# Reshaping a nanobody against a universal stress protein

The target was a universal stress protein from Pseudomonadota: MADKKPDSPSHEPPRGPILVPVDFSAHSEAALLLASDFADGLGCKLAVLHVVHDPQNMPGYYARMAGKKTLTRMADIAGEMLDEFMAKVQKRHPERHALHKAEVLLVKGIPVTRILQVVEKEKASMVVMGSKGATGLRHLLLGSVAEQVLGLAKLPVTIVKEQPKY

The starting binder was this nanobody: QVQLQESGGGLVQAGGSLRLSCAASGRPLRFLTSGWYRQAPGKERELVATISPVGSTKYADSVRGRFTIARDNAKNTVYLQMNSLNPEDTAVYYCNAEALIKYEGKRPEYWGQGTQVTVSS

A model of the two together, with the target as the first chain:
Amino acid sequence: MADKKPDSPSHEPPRGPILVPVDFSAHSEAALLLASDFADGLGCKLAVLHVVHDPQNMPGYYARMAGKKTLTRMADIAGEMLDEFMAKVQKRHPERHALHKAEVLLVKGIPVTRILQVVEKEKASMVVMGSKGATGLRHLLLGSVAEQVLGLAKLPVTIVKEQPKY
Amino acid sequence: QVQLQESGGGLVQAGGSLRLSCAASGRPLRFLTSGWYRQAPGKERELVATISPVGSTKYADSVRGRFTIARDNAKNTVYLQMNSLNPEDTAVYYCNAEALIKYEGKRPEYWGQGTQVTVSS
């Protein structure tokens, strides 16, 4: 009948974080805001991810010219941009608890590859991402990163659209 | 790429006060958790006080009520006001800053060279 259990914690492991890839665009900001609502409602953590494009994935002559110093500077610049992006969004939304407690992650490489790797490493329960990124200025229904993550991911993926501004 | 420079250490009599300063360059301290650690001879480095980007502070129990940490964002400097000093406070004091962002799974950490504080009885 009643199995005596300690009055202490649940046996079910906590829900893994919601992973939000961002590239500082309006679409990624919209994704971050929605993910923060999900995290607050689900009682899980938020993990914000930025992937710095790795120029060493370019033809070999570029790798020889670019060197470690160039990639280090790109990561430093991206870190500053990510700090400013998070501070701006958090300031505008002081009531969003998960947003203010978010883990903020930066990695180098190919966005699709690194997103999927971070999903595994952080044991994410969901990916929430924008339909387009900062470089998706063309009129596309879905950016290439979002499309590939949808096709390759083995967990729930939520695609967030930015509403038009007037 | 963040560089930290401490100043303000020295010799002081028990009951006295000192103010340590740590000037940072490279990145704004408003995006870093910064603070002070100390290491007495033969002991491990221990936390003294930290201040987060939003201004939340933490203190070791041994210094609570006597030490105050503050950050000046305009000067990009973090301070440790040390009052009611006793000989047990004698140590090398190190400024520390830690990024909020995890780069490849680890938060970058930056340290100053340290400044000696000696409290005579």
């Amino acid at each position: 009948m009643a199995d005596k259990k300690p009055d202490s914690p649940s046996h079910e492991p906590p829900r893994g974080p919601i992973l939000v890839p961002v590239d500082f665009s309006a679409h990624s900001e919209a994704a971050l805001l929605l993910a923060s609502d999900f995290a607050d409602g689900l009682g899980c953590k938020l993990a914000v991810l930025h992937v710095v494009h790795d120029p060493q994935n370019m033809p070999g002559y570029y790798a020889r010219m670019a060197g470690k110093k160039t990639l280090t500077r790109m990561a430093d610049i991206a870190g500053e941009m990510l700090d400013e992006f998070m501070a701006k969004v958090q300031k505008r939304h002081p009531e969003r608890h998960a947003l203010h407690k978010a883990e903020v992650l930066l990695v180098k490489g190919i966005p699709v590859t690194r997103i999927l790797q971070v999903v595994e490493k952080e044991k994410a329960s969901m990916v929430v991402m924008g339909s387009k990124g900062a470089t998706g200025l063309r009129h596309l229904l879905l950016g290439s990163v979002a499309e590939q993550v949808l096709g390759l991911a083995k967990l729930p993926v939520t695609i967030v659209k930015e509403q038009p501004k007037y | 790429q963040v560089q930290l420079q401490e100043s303000g250490g020295g010799l002081v009599q028990a009951g006295g006060s000192l103010r340590l300063s740590c000037a940072a360059s490279g990145r704004p301290l408003r995006f870093l958790t910064s603070g002070w650690y100390r290491q007495a001879p033969g002991k491990e480095r221990e936390l003294v006080a930290t201040i987060s980007p939003v201004g939340s502070t933490k203190y070791a129990d041994s210094v609570r009520g006597r030490f105050t940490i503050a950050r000046d964002n305009a000067k990009n400097t973090v301070y440790l006001q040390m009052n009611s000093l006793n000989p047990e406070d004698t140590a090398v004091y190190y400024c520390n800053a830690e990024a909020l962002i995890k780069y490849e799974g680890k938060r970058p950490e930056y340290w100053g060279q340290g400044t000696q504080v000696t409290v005579s009885s």

The site lay where a target helix, including Asp83, Glu84 and Ala87, ran beside a strand spanning Glu103 to Lys108. At the start, the binder's CDR1 faced the helix, while its CDR3 reached both elements and formed backbone hydrogen bonds with the strand. Numbering is sequential along each chain, with no antibody scheme applied.

Every structure and outcome here was computed, and none was measured in an assay. Each step made a change to the best design so far, which we'll call the reference.

## Step 1: Y103G

Here's the takeaway for Y103G: predicted binding deteriorated sharply. Tyr103 in the binder's CDR3 had rested against target Gly79 and Leu106, and with glycine there the nanobody could not be placed reliably. Glycine removes the side chain and loosens the backbone, and either effect may have unsettled the loop. The starting design remained the reference.

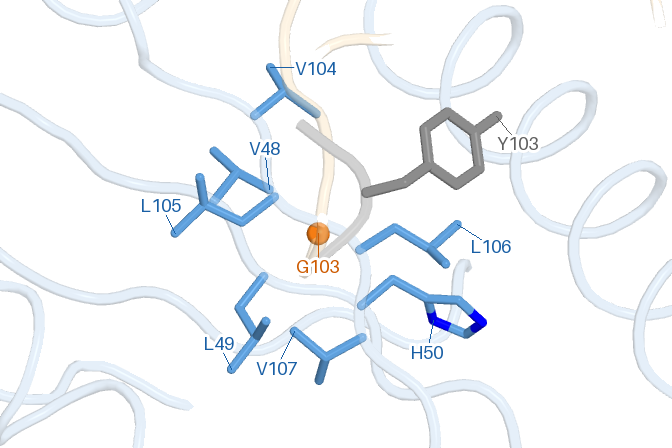
Y103G, with the variant laid onto the earlier design's pose near target His50 and Val104 to Val107, showing the old side chain in gray, the new in orange and target residues in blue. These views use one predicted model apiece and draw its polar contacts as dashes; the text goes by what most predictions agree on, which may be fewer bonds.

## Step 2: R30A

Modeling suggested that, upon R30A, the binder gained affinity. Arg30 in CDR1 had formed a salt bridge with target Glu84, whereas alanine only grazed target Ala87.

The surrounding contacts shifted too. Binder Arg27 reached target Glu80, and binder Phe31 reached target Ala87 and Lys88. Meanwhile, binder Tyr103 left target Gly79, and binder Glu104 lost its contacts with target Leu106 and Val107. Perhaps the smaller side chain let CDR1 settle more closely against the helix. R30A was carried forward.

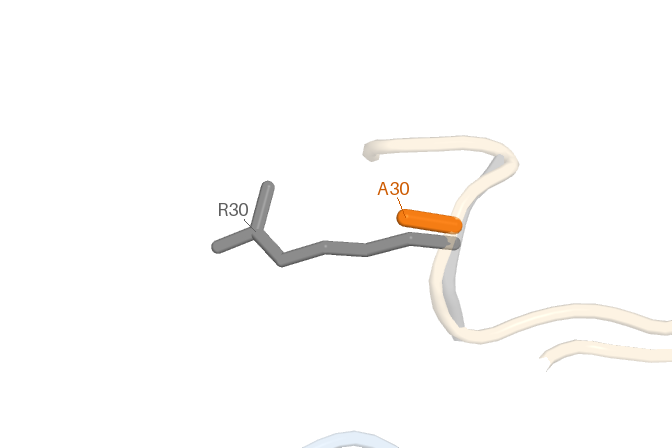
R30A, with the old binder laid onto the new pose and no target residue near enough to draw.

## Step 3: L100M

With L100M in place, predicted binding was stronger than for the reference. Leu100 in CDR3 had touched target Ala87 and made a backbone hydrogen bond to target Asp83. Methionine kept both and also reached target Met86, Gln90 and Val104, although binder Lys102 lost some packing against target Glu103. A longer, unbranched side chain probably fitted better between helix and strand. We kept this change.

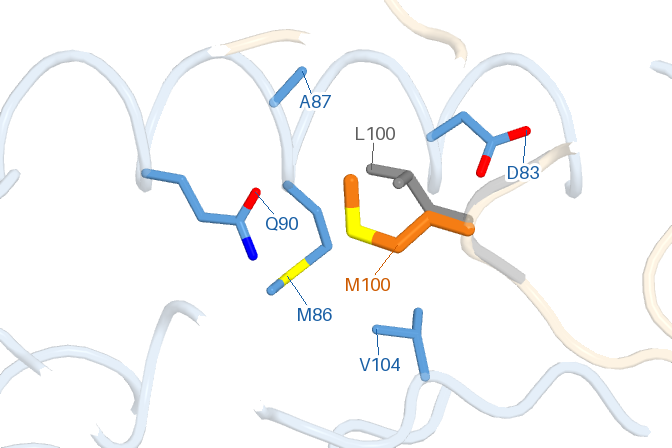
L100M beside target Asp83, Met86, Ala87, Gln90 and Val104.

## Step 4: F31N

It would seem that F31N left predicted affinity about where it was. Phe31 in CDR1 had lain across target Glu84, Ala87 and Lys88, while asparagine touched only Glu84. A small polar group may be comfortable beside this charged surface, but the contacts alone did not explain why losing the ring cost so little. The reference kept phenylalanine.

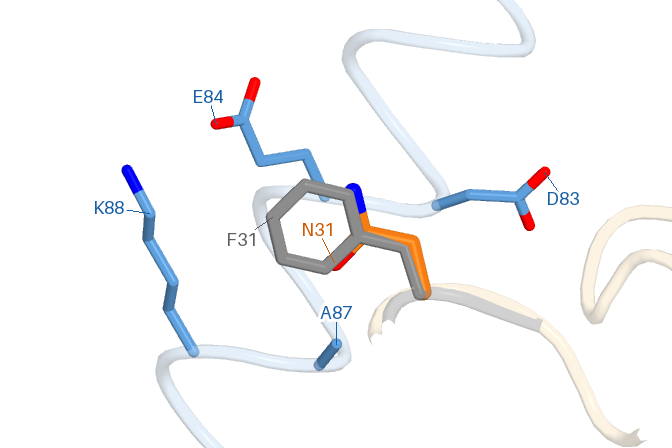
F31N beside target Asp83, Glu84, Ala87 and Lys88.

## Step 5: P53G

The likely effect of P53G, according to the model, was weaker binding. Pro53 in CDR2 had sat against target Ala87, and glycine made no lasting contact. Binder Glu104 gained contacts along target Leu106 to Lys108, while binder Lys102 lost touch with target Leu105. Proline's ring may have offered both a small nonpolar surface and a stiffer loop, so its loss could have outweighed those gains. Proline stayed.

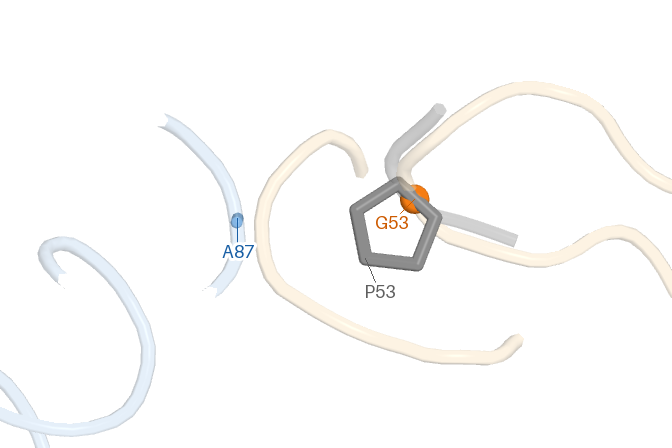
P53G beside target Ala87.

## Step 6: R27W

For R27W, the computed consequence was that binding worsened. Arg27 in CDR1 had leaned on target Glu80 and formed a salt bridge with target Asp83. Tryptophan kept the Glu80 contact but had no charge to pair with Asp83, which plausibly accounted for the decline on this acidic stretch of helix. The reference was unchanged.

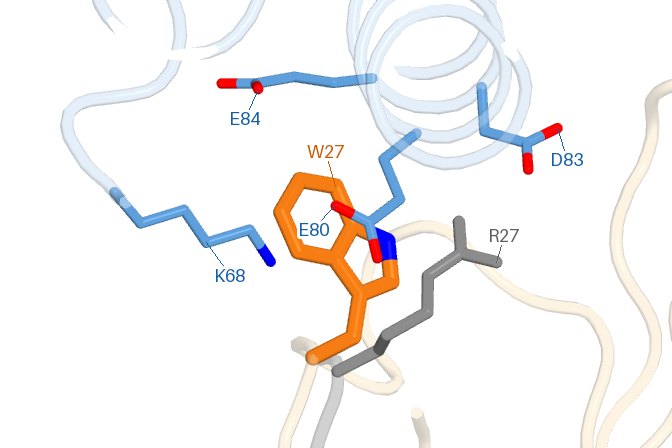
R27W beside target Lys68, Glu80, Asp83 and Glu84.

## Step 7: I101Y

The takeaway for I101Y was that predicted binding improved. Ile101 in CDR3 had nestled against target Leu82, Asp83, Val104 and Leu106, with a backbone hydrogen bond to Asp83. Tyrosine preserved all of this and extended to target Gly79, though binder Lys102 lost contact with target Leu105.

Because glycine has no side chain, it leaves room on a helix surface, and the flat ring may have used that room while still covering the nonpolar residues. This design became the reference.

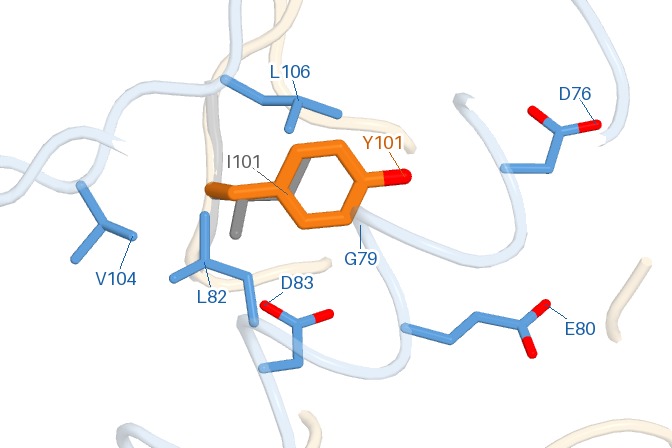
I101Y among target Gly79, Leu82, Asp83, Val104 and Leu106.

## Step 8: Y103L

Modeling suggested that the binder roughly retained its affinity after Y103L. By now, Tyr103 in CDR3 lay against target Ala75 and Leu106. Leucine held on to Leu106 and exchanged Ala75 for target Lys108. Set beside the glycine result, this implied that the position needed some nonpolar bulk, though not necessarily a ring. The reference kept tyrosine.

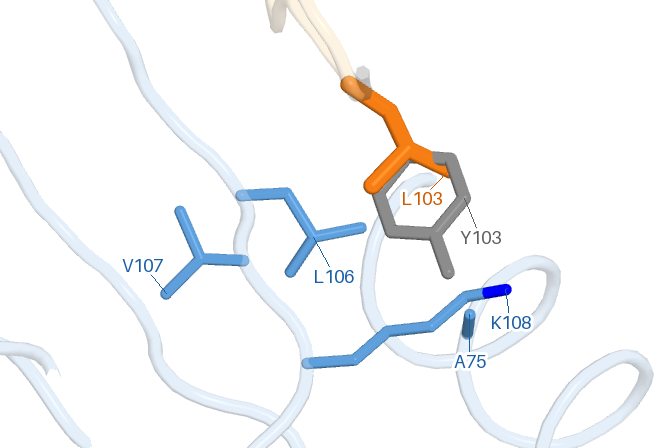
Y103L beside target Ala75, Leu106, Val107 and Lys108.

## Step 9: R27I

With R27I in place, binding was predicted to be weaker than for the reference. Isoleucine at this CDR1 position only brushed target Glu80, and arginine's salt bridge with target Asp83 was gone. Aromatic and aliphatic replacements had now both fallen short, which pointed to the value of a long, positively charged side chain. Arginine stayed.

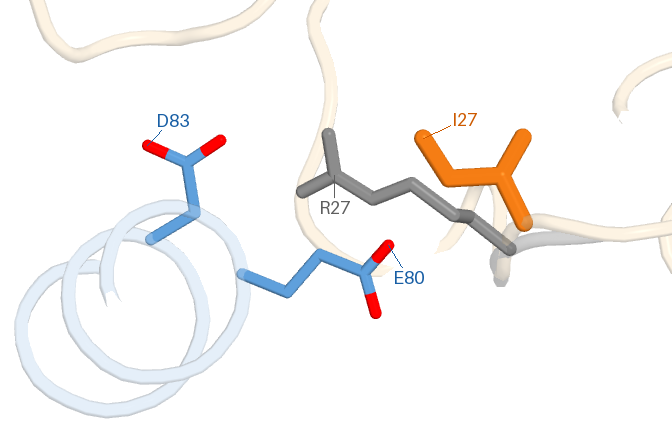
R27I beside target Glu80 and Asp83.

## Step 10: E109Q

It would seem that E109Q left computed affinity essentially unchanged. Neither glutamate nor glutamine at this CDR3 position made persistent contact with the target. Removing the charge while keeping the shape presumably mattered little for a residue outside the interface. The change was not adopted.

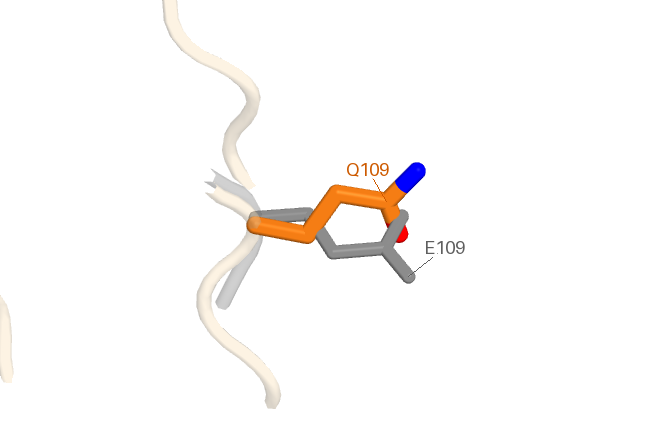
E109Q, with no target residue near enough to draw.

## Step 11: F31W

The expected effect of F31W was that binding got weaker. In the reference, binder Phe31 covered target Asp83, Glu84, Ala87 and Lys88. Tryptophan kept all but Lys88, and binder Pro53 also came away from target Ala87. The larger ring may have disturbed the way CDR1 and CDR2 shared the helix. We stayed with phenylalanine.

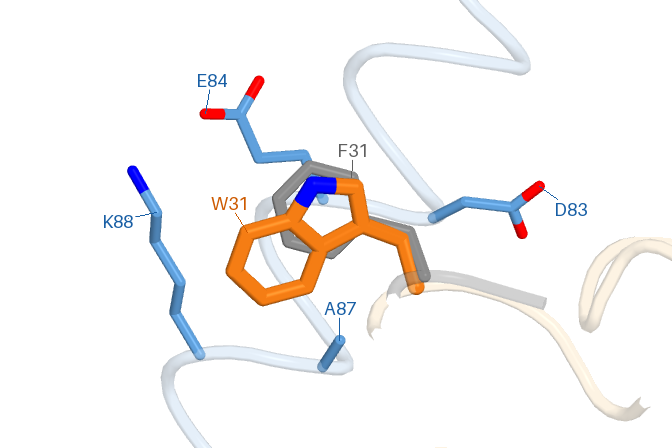
F31W beside target Asp83, Glu84, Ala87 and Lys88.

## Step 12: L32K

As for L32K, its predicted consequence was much worse binding. Leu32 in CDR1 had only skimmed target Asp83, and lysine found no stable partner despite the nearby acids.

The larger effects were elsewhere. Binder Arg27 lost its salt bridge with target Asp83, and binder Phe31 left target Asp83 and Glu84. New contacts from binder Val2 to target Glu80, and from binder Met100 to target Asp83, did not compensate. Leucine may therefore have been supporting the loop's shape, and it stayed in the reference.

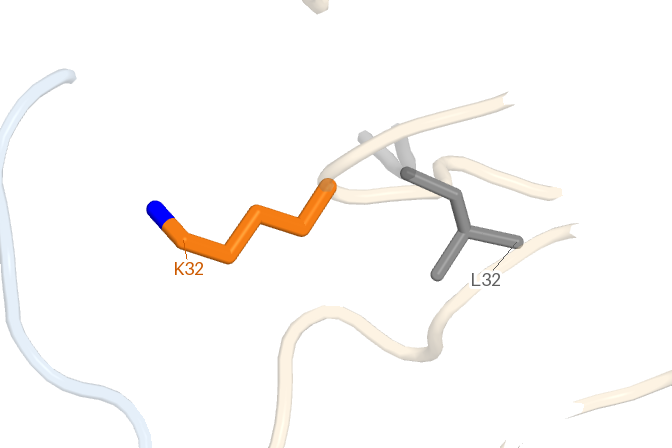
L32K, with the old binder laid onto the new pose and no target residue near enough to draw.

## Step 13: Y103F

Here's the takeaway for Y103F: modeled binding held roughly steady. Phenylalanine at this CDR3 position kept tyrosine's contacts with target Ala75 and Leu106 and added target Lys108. The hydroxyl appeared dispensable, consistent with leucine's earlier performance. With no clear gain, the reference stood.

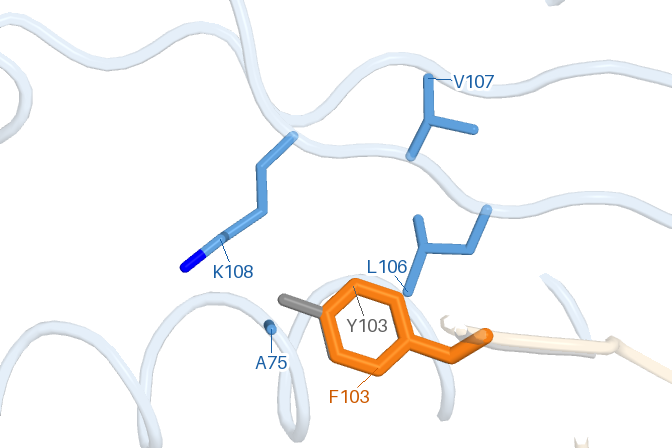
Y103F beside target Ala75, Leu106, Val107 and Lys108.

## Step 14: M100W

Modeling suggested that, upon M100W, the binder lost a great deal of affinity. Tryptophan in CDR3 kept methionine's backbone hydrogen bond to target Asp83 and its contacts with target Met86, Gln90 and Val104, but lost target Ala87. Binder Pro53, Val54 and Tyr101 also parted from target Ala87, Lys91 and Leu82, respectively. The rigid ring was probably too bulky for a space that suited methionine, prying neighboring residues away. Methionine remained.

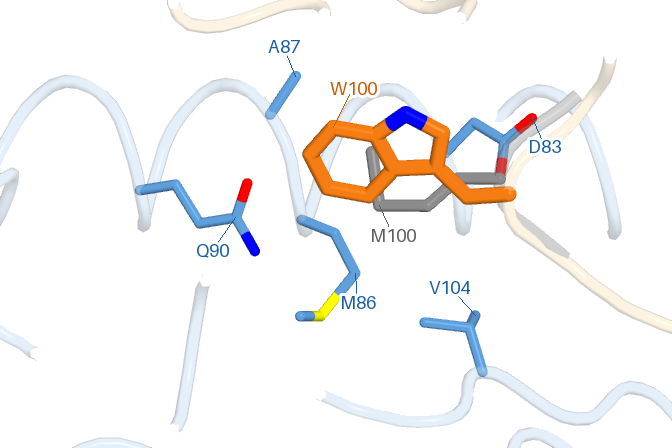
M100W beside target Asp83, Met86, Ala87, Gln90 and Val104.

## Step 15: F31L

With F31L in place, computed binding was weaker than for the reference. Of phenylalanine's contacts along the helix, leucine kept only target Glu84. Binder Pro53, Met100 and Tyr101 also lost touch with target Ala87, Gln90 and Leu82, respectively.

Those wider losses may have mattered, since asparagine had also touched only Glu84 and was tolerated, albeit in an earlier reference. Size or hydrophobicity alone could not explain this CDR1 position. The change was dropped.

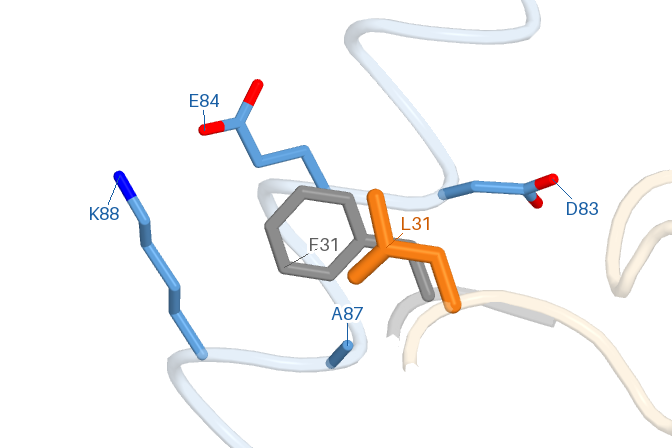
F31L beside target Asp83, Glu84, Ala87 and Lys88.

## The final design

The best design combined R30A, L100M and I101Y. It was predicted to bind far better than the starting nanobody, and its interface was modeled with confidence.

Its sequence was: QVQLQESGGGLVQAGGSLRLSCAASGRPLAFLTSGWYRQAPGKERELVATISPVGSTKYADSVRGRFTIARDNAKNTVYLQMNSLNPEDTAVYYCNAEAMYKYEGKRPEYWGQGTQVTVSS

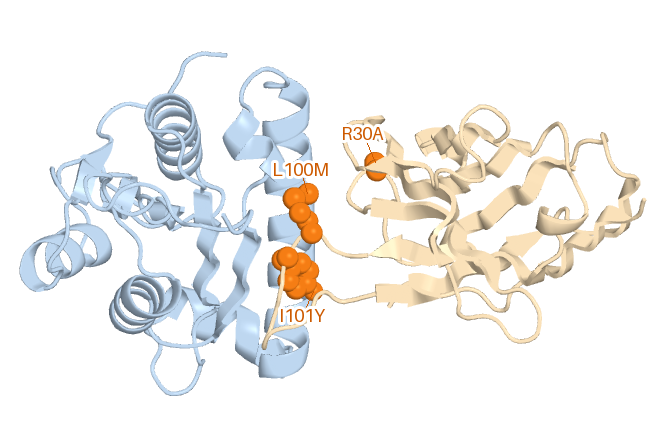
The whole final complex, with the target in pale blue, the binder in pale orange and side chains that differ from the start as orange spheres.

## What this target wants from a binder

The predictions favored a CDR3 that bridged the target's helix and strand. At binder position 100, flexible methionine suited the space by target Met86 and Val104. At 101, tyrosine covered the patch from target Gly79 and Leu82 to Leu106. Binder Lys102, which was never varied, paired its backbone with the strand and its charge with target Glu103. At binder position 103, tyrosine, phenylalanine and leucine all served against target Leu106.

Along the helix, the predictions favored binder Arg27 opposite target Asp83, but alanine over arginine at binder position 30, so not every salt bridge was worth keeping. They also favored retaining binder Leu32 and Pro53, with phenylalanine at 31, where asparagine was the only tolerated alternative tried.

On the binder, the predictions argued against glycine at 53 or 103, nonpolar replacements at 27, leucine at 31, lysine at 32, and tryptophan at 31 or 100. Added bulk seemed to help only where it extended a contact while leaving the neighboring loops seated on the helix.